The target is a GrpB family protein, and the binder is a three-helix minibinder of 65 residues.

Target sequence: MKFLSPDKYQQHCNARFDYYLIQVGRLLPTARVEHVGSSSIPGTISKGDLDILVGVEAHELEASVRVLLTLGFQEKKNTLRTRELCMLESTSEDVAFQVVAIGSEFECFLGFRDRLRAFPDLVIQYNELKKSCEGLSHDEYREKKSTFIEHVLTQALIG

Starting binder: DIRDRVARRLQREMRRRMNGGGEDAIAEVDRVVRRIVRRYEDFEDEDEDFNYLRRIVTRYFLFSR

Here is the predicted structure of the unmutated complex.
């Protein structure tokens, strides 16, 4: 794994998010569109990928996915897919849609983002984890990351 | 930590199962995790250990980028 400093990638990711915010808003005007993942968290090192959460009502999820495919995205293979979750990836750039049912357990992308935005010490810890994974495989990074994310999401707020 | 070692084994097993096809992944995750928790005597609280391992496997797949 190799990670970029935020000044190398976040301005570009912000610009691409603004583009997709407009495109998705035109196609799905009631959808909740949120910048999530490392590129949405100031100070975070990253591979430079962009993650976008698209929150819809559960009964609208399948139709919403079909609409988003028209933006040059495809369903990600070999991962979780449920009636409340569909992960899409762009065929042309390093951008993903996390299409989730509003109110489902899959809104956890928002919780993770919000905690790291609120607690700079967690960003420091996340960056240290990422640096410790340089030279490791992507799967090894995913394993360590999953433990950190679970810790962040279950940590009681103190004070 | 025993839970972390079990979590890594689960993540690898679920990765292999999902490479075999896109089926109802949540039901499969729940089934596999519950079987593992019942198999390991070191887990004292079946429901709490189930929920933890399920979340760890889910996080692995959701935050895959």

The site on the target includes a helix running through Asp139, Glu143 and Glu150, a hydrophobic patch around Phe109, a loop from Lys76 to Thr82, and an acidic cluster of Asp49, Asp51 and Asp94. Below, residues numbered above 65 are the target's, and the rest are the binder's unless marked otherwise. All structures and effects on binding are a model's predictions, not measurements. Each variant is compared with the baseline, the best design up to that point.

The first variant, A25S, changes an alanine in helix 2 that rests against the target's Leu80. The model suggests that it leaves affinity higher than before. Serine keeps that contact and adds a hydrogen bond to the backbone of Arg81, so a small hydroxyl probably suits the exposed edge of this loop. A25S joins the baseline.

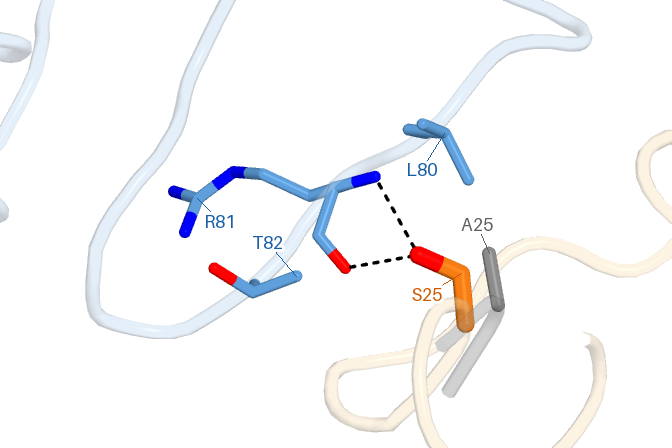
A25S beside target Leu80, Arg81 and Thr82, with the old side chain gray, the new one orange and target residues blue. Only one of the repeated predictions is pictured each time, with dashes for its possible hydrogen bonds; some don't hold up in repeat predictions, and the text doesn't count them.

R55E+F63L alters Arg55 in helix 3, which forms a salt bridge with Glu150, and Phe63 in the C-terminal tail, which lies against Cys108, Phe109, Phe112 and Ile149. The pair is predicted to underperform the baseline by a wide margin. Glu55 finds no stable partner, Leu63 loses Cys108 and Phe112, and the binder shifts, giving up helix 1 contacts. Charge reversal beside Glu150 and an underfilled hydrophobic patch could each be responsible.

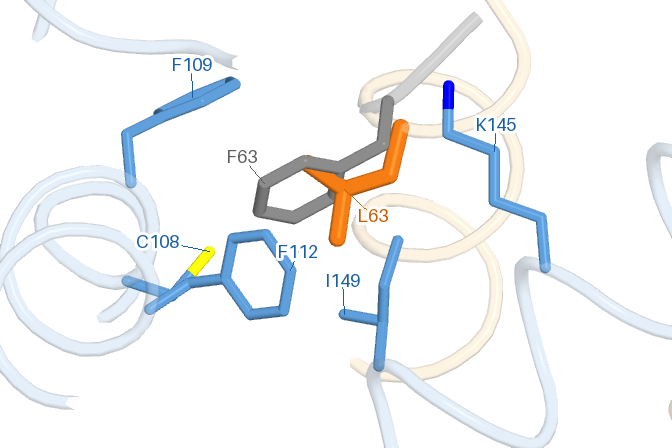
F63L with target Cys108, Phe109, Phe112, Lys145 and Ile149.

F61L+R65N replaces Phe61 in helix 3, which leans on Thr79 and Leu80, and the terminal Arg65, which pairs with the target's Asp49, Asp51 and Asp94. The predicted binding verdict is unfavorable. Leu61 reaches only Leu80, and Asn65 leaves the acidic cluster for Lys76. Both packing and charge pairing are lost, and this variant cannot separate their costs.

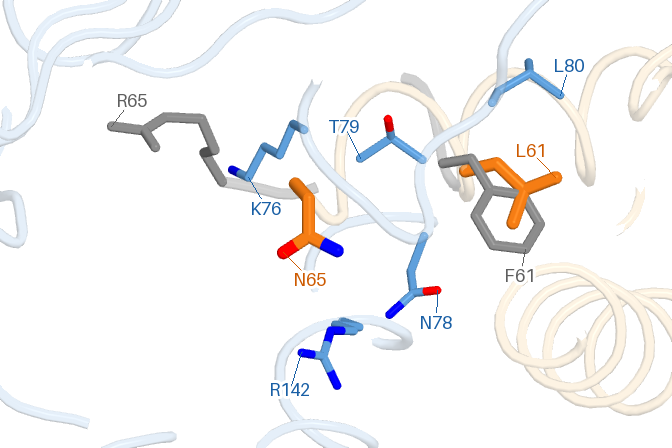
F61L+R65N with target Lys76, Asn78, Thr79, Leu80 and Arg142, the old binder laid onto the new pose.

F61L alone tests the ring over Thr79 and Leu80 with Arg65 in place. There is reason to expect that it makes binding weaker. Thr79 again drops out, Ser25 loses its packing on Leu80, and Arg15 moves close to the like-charged Arg142. Leucine seems too small to cover the loop as phenylalanine does, and it suffices for a setback without R65N.

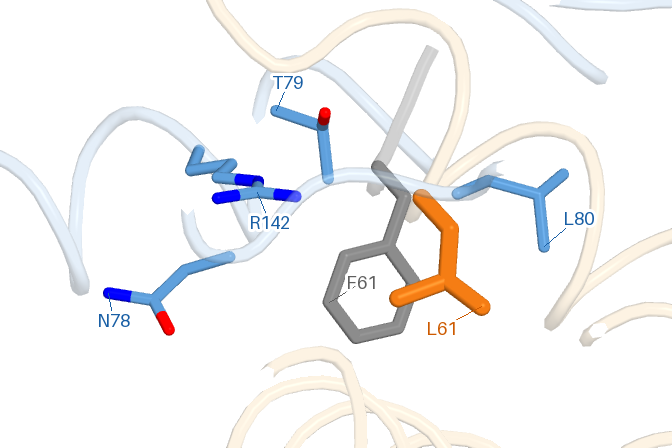
F61L with target Asn78, Thr79, Leu80 and Arg142.

R15M changes the helix 1 arginine that forms a salt bridge with Asp139. With this mutation, modelled affinity slips. Methionine only grazes Asn78 and Arg142, and the neighboring links from Gln11 to Ser146 and Arg12 to Glu143 disappear. A few contacts form elsewhere, but they apparently do not make up for the lost charge pairing.

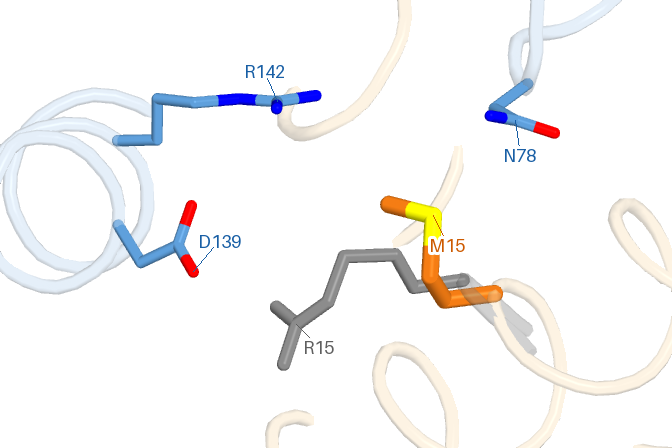
R15M with target Asn78, Asp139 and Arg142.

E23Q removes the charge from a helix 2 glutamate that only brushes Arg81, Thr82 and Arg83. In the model, it looks like neither a better nor a worse binder than the baseline. Glutamine stays just as peripheral, also skimming the target's Glu62, so the charge probably contributes little. The baseline keeps Glu23.

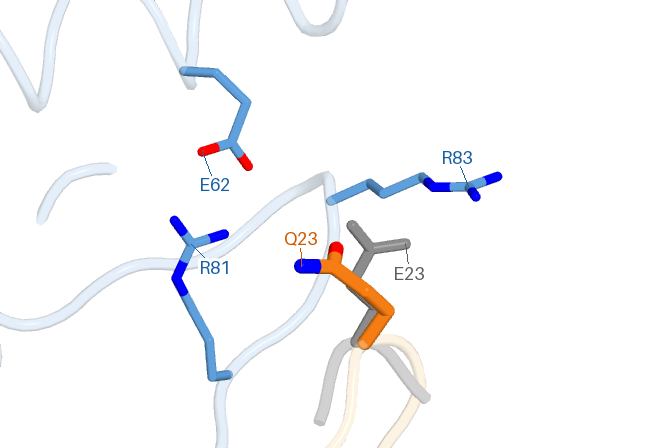
E23Q with target Glu62, Arg81 and Arg83.

R15F returns to the partner of Asp139, this time with an aromatic ring. The model suggests that affinity ends up lower than before. Phe15 settles against Asn78, but the salt bridge is gone and Ser64 loses contact with Arg142. Since methionine also falls short, this position likely needs its positive charge more than hydrophobic bulk in this pose.

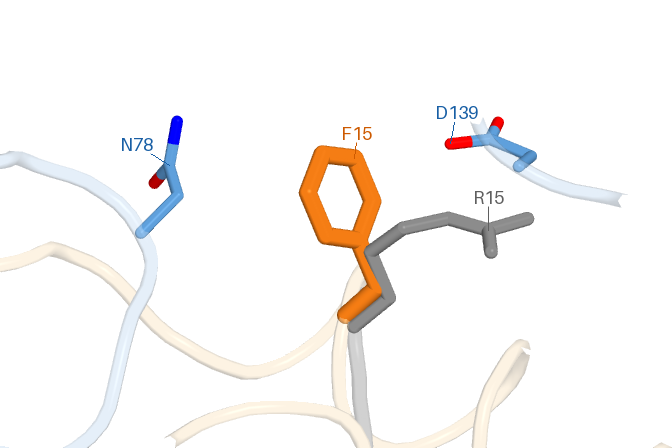
R15F with target Asn78 and Asp139.

E23W puts a large ring in place of the glutamate at the fringe of Arg81, Thr82 and Arg83. It is predicted to match the baseline and is not carried forward. Tryptophan makes only glancing contact with Arg81, while small gains and losses occur elsewhere. Position 23 appears too exposed for extra surface to help.

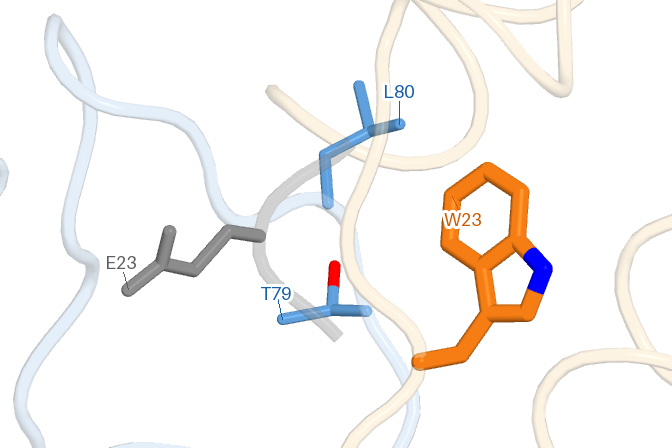
E23W with target Thr79 and Leu80, the old binder laid onto the new pose.

Y60L replaces a helix 3 tyrosine that lies along Arg142 and Glu143 and hydrogen-bonds to Arg142 through its backbone. The computed verdict on binding is strongly unfavorable. Leucine still touches Arg142 but loses the hydrogen bond and Glu143, and helix 1 rearranges its contacts with that glutamate. A flat ring with a polar tip probably suits these long, charged side chains better than a short, branched one.

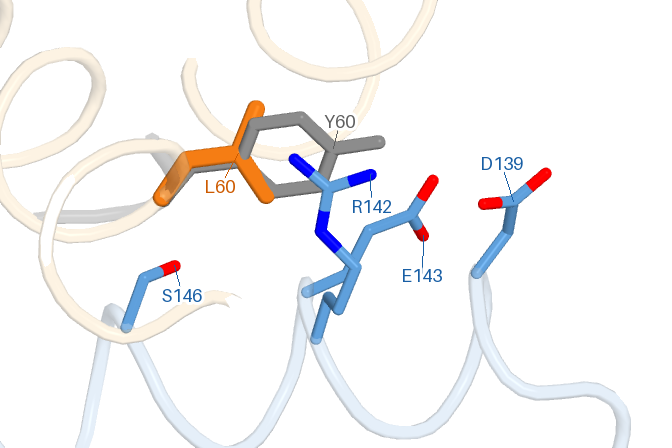
Y60L with target Asp139, Arg142, Glu143 and Ser146.

R65Y changes only the terminal arginine, which sits among the target's Asp49, Asp51 and Asp94 and packs against Ala96. Binding is expected to be much weaker. Tyrosine, like asparagine earlier, abandons the cluster and lies against Lys76. Neither neutral residue can balance the clustered carboxylates, which points to a need for positive charge here.

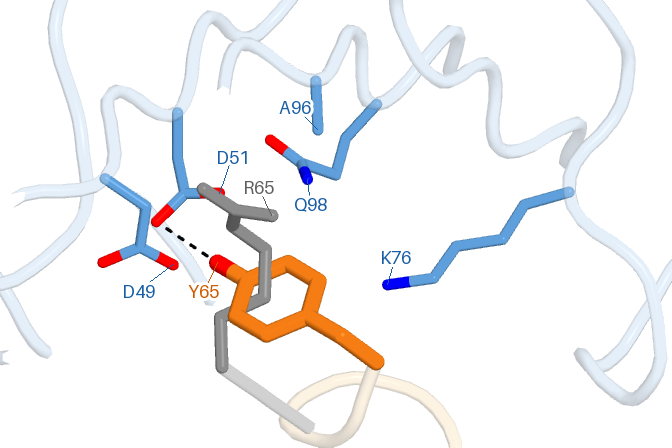
R65Y with target Asp49, Asp51, Lys76, Ala96 and Gln98, the old binder laid onto the new pose.

R12M+N19G alters Arg12 in helix 1, which pairs with Glu143, and Asn19 in the following loop, which is in slight contact with Asn78. Where both mutations are made, predicted affinity falls. Met12 has no lasting target contact, Gly19 remains marginal, and Phe61 loses Thr79. The missing salt bridge is a plausible cause, though glycine may also loosen the loop.

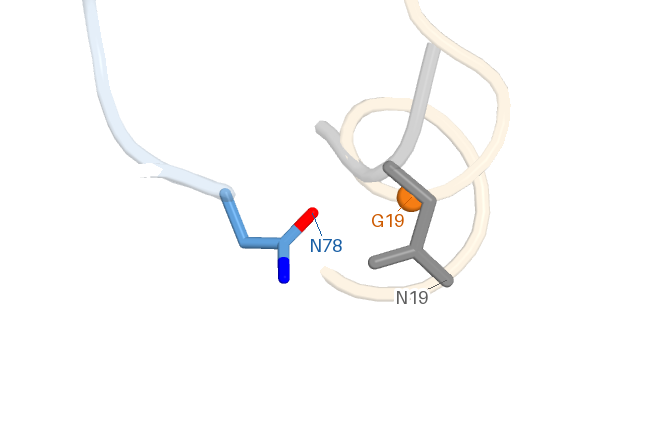
N19G with target Asn78.

L62V+F63R changes adjacent hydrophobic residues. Leu62, at the end of helix 3, nestles among Leu80, Leu85, Met87, Phe106 and Phe109, while Phe63 covers the patch from Cys108 to Ile149. The variant looks like a far worse binder in the prediction. The model cannot place it reliably, so its contacts are unknown. Shortening one side chain and pushing a charge into a nonpolar site could both undermine docking.

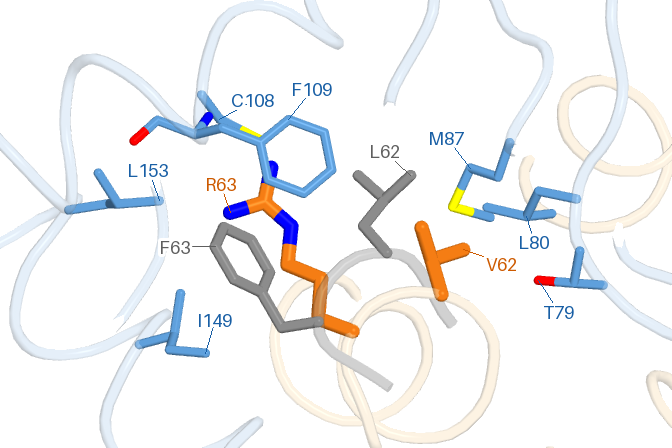
L62V+F63R laid onto the earlier design's pose, with target Thr79, Leu80, Met87, Cys108, Phe109, Ile149 and Leu153.

E23D+S25A shortens the peripheral Glu23 and reverts Ser25, which touches Leu80 and hydrogen-bonds to the Arg81 backbone. The model suggests that this leaves affinity lower. Asp23 makes no consistent contact, and Ala25 keeps Leu80 without the hydrogen bond. Given the first variant and the tolerance of position 23, the missing hydroxyl is the likelier cause.

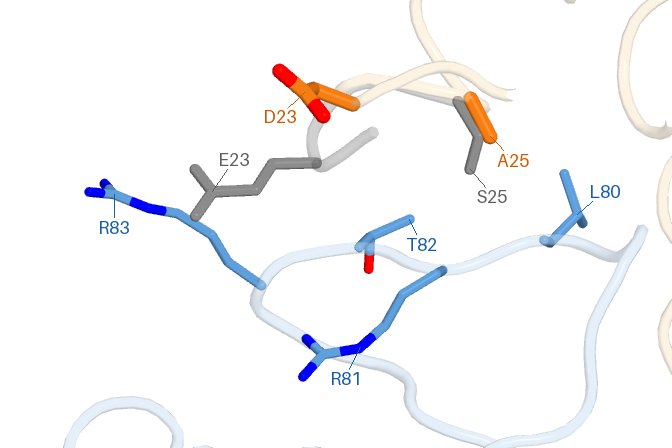
E23D+S25A with target Leu80, Arg81, Thr82 and Arg83.

I56V+L62F trims Ile56, which rests against Glu150 from helix 3, and enlarges Leu62 in its pocket between Leu80 and Phe109. This pair is predicted to fall far short of the baseline. Val56 retains Glu150. Phe62 reaches Gln98, Val100 and Cys108 but leaves Leu80 and Met87, while Ile26 and Tyr52 lose their packing on the target. The ring may seat the binder poorly, although I56V could contribute.

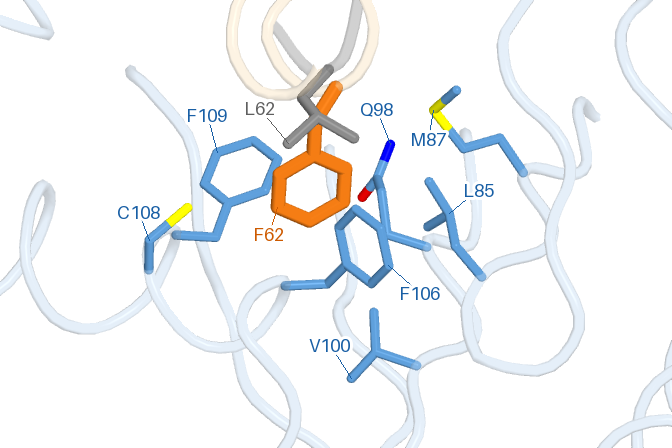
L62F with target Leu85, Met87, Gln98, Val100, Phe106, Cys108 and Phe109.

S25E+F61I changes two residues facing the same target loop, Ser25 at Leu80 and Arg81, and Phe61 at Thr79 and Leu80. The modelled binding verdict is heavily unfavorable. No trustworthy pose emerges, so contacts offer no explanation. Glutamate may be too large for the serine's place, and isoleucine, like leucine, may cover too little of the loop.

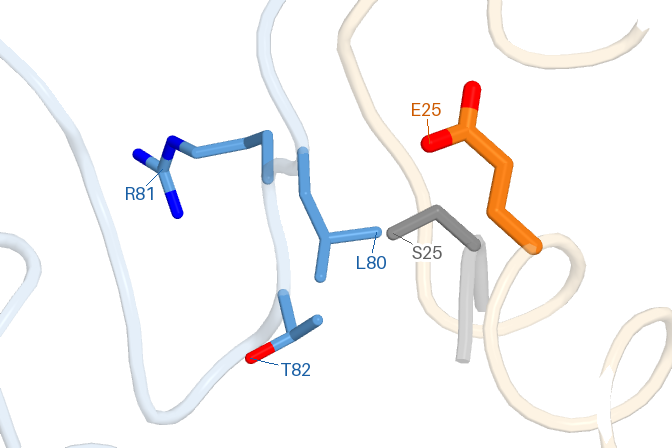
S25E with target Leu80, Arg81 and Thr82.

R54K+S64D alters Arg54 in helix 3, which pairs with Glu105, and Ser64 in the tail, which hydrogen-bonds to Lys76 and touches Arg142. There is reason to expect that binding becomes much stronger. Asp64 forms a salt bridge with Lys76 and keeps the backbone hydrogen bond to His138, while Lys54 has no regular partner.

The binder also shifts. Arg17 takes over Glu105, and Arg17 and Asn19 make backbone-to-backbone hydrogen bonds with Arg81 and Thr79, as Arg8, Gln11 and Arg12 give up contacts at Glu143 and Ser146. The new charge pair and the closer fit to the loop may explain the gain, but neither mutation is tested alone. Both join the baseline.

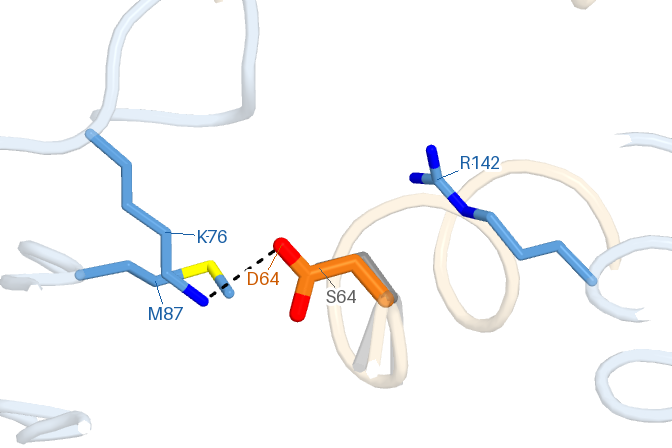
S64D with target Lys76, Met87 and Arg142.

R59H replaces a helix 3 arginine that stretches over Ser146, Ile149 and Leu153 and pairs with Glu150. With histidine here, predicted affinity is preserved. His59 packs against Ser146, Ile149 and Glu150 without the salt bridge, and the backbones of Ile56 and Tyr60 gain hydrogen bonds to Ser146, perhaps compensating. The baseline keeps Arg59.

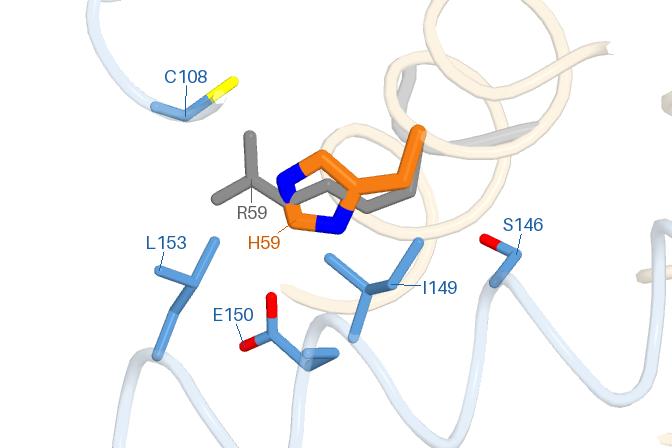
R59H with target Cys108, Ser146, Ile149, Glu150 and Leu153.

E28R reverses the charge of a helix 2 glutamate that lies against Asn78. In the model, it looks like a much worse binder than the baseline. Arg28 holds no target contact, the links from Arg17 and Asn19 to Arg81, Glu105 and Thr79 vanish, and earlier helix 1 contacts return. Glu28 may therefore help hold the shifted pose, and arginine could be unwelcome beside a loop rich in basic residues.

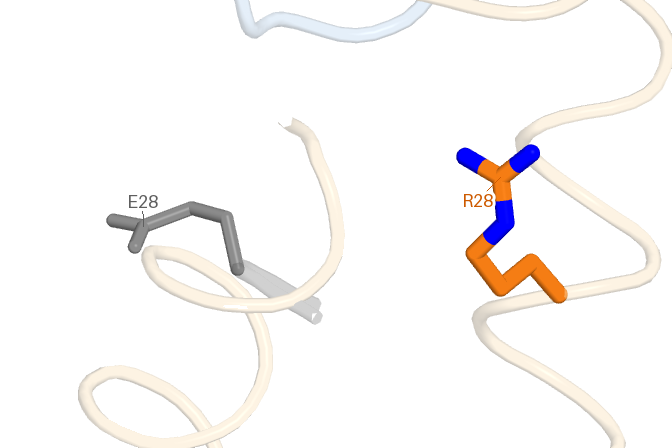
E28R with the old binder laid onto the new pose and no target residue near enough to draw.

The best design overall is A25S+R54K+S64D, which has a confidently modelled interface and is predicted to bind far better than the start.

Final binder: DIRDRVARRLQREMRRRMNGGGEDSIAEVDRVVRRIVRRYEDFEDEDEDFNYLKRIVTRYFLFDR

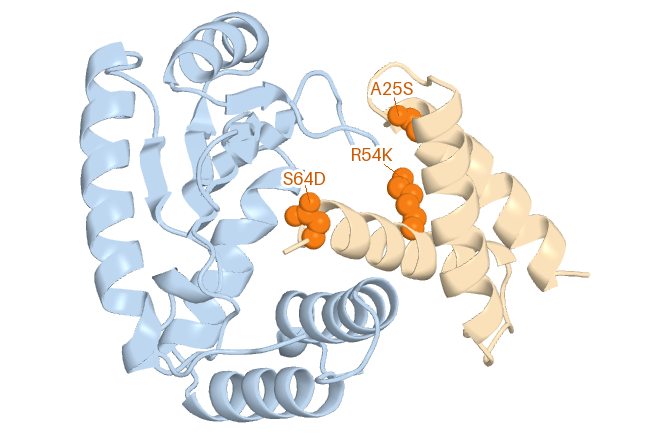
The final complex, with the target pale blue, the binder pale orange and side chains that differ from the start as orange spheres.

The predictions favor an interface built on binder positions 60 to 65. Single mutations support tyrosine at 60 along Arg142 and Glu143, phenylalanine at 61 over Thr79 and Leu80, and arginine at 65 in the acidic cluster. Paired mutations suggest, less directly, leucine at 62 and phenylalanine at 63 in the hydrophobic patch, and aspartate at 64 facing Lys76, together with Lys54.

Along the target's loop, the model favors a small hydroxyl at 25 and glutamate at 28. Both meet Asn78 in the final pose, where Ser25 has changed partners and the backbone at 17 and 19 grips the loop. Along the target's helix it favors positive charge, supplied at Asp139 and Glu143 by Arg12 and Arg15 in the earlier pose and by Arg31, Arg35 and Arg39 in the final one, and at Glu150 by Arg55. Position 59 tolerates histidine, and 23 tolerates glutamine or tryptophan. The changes to avoid, on these predictions, are leucine in place of the rings at 60 or 61, a neutral residue at 65, arginine at 28 and, more tentatively, an acid at 55 or a resized or charged side chain at 62 or 63.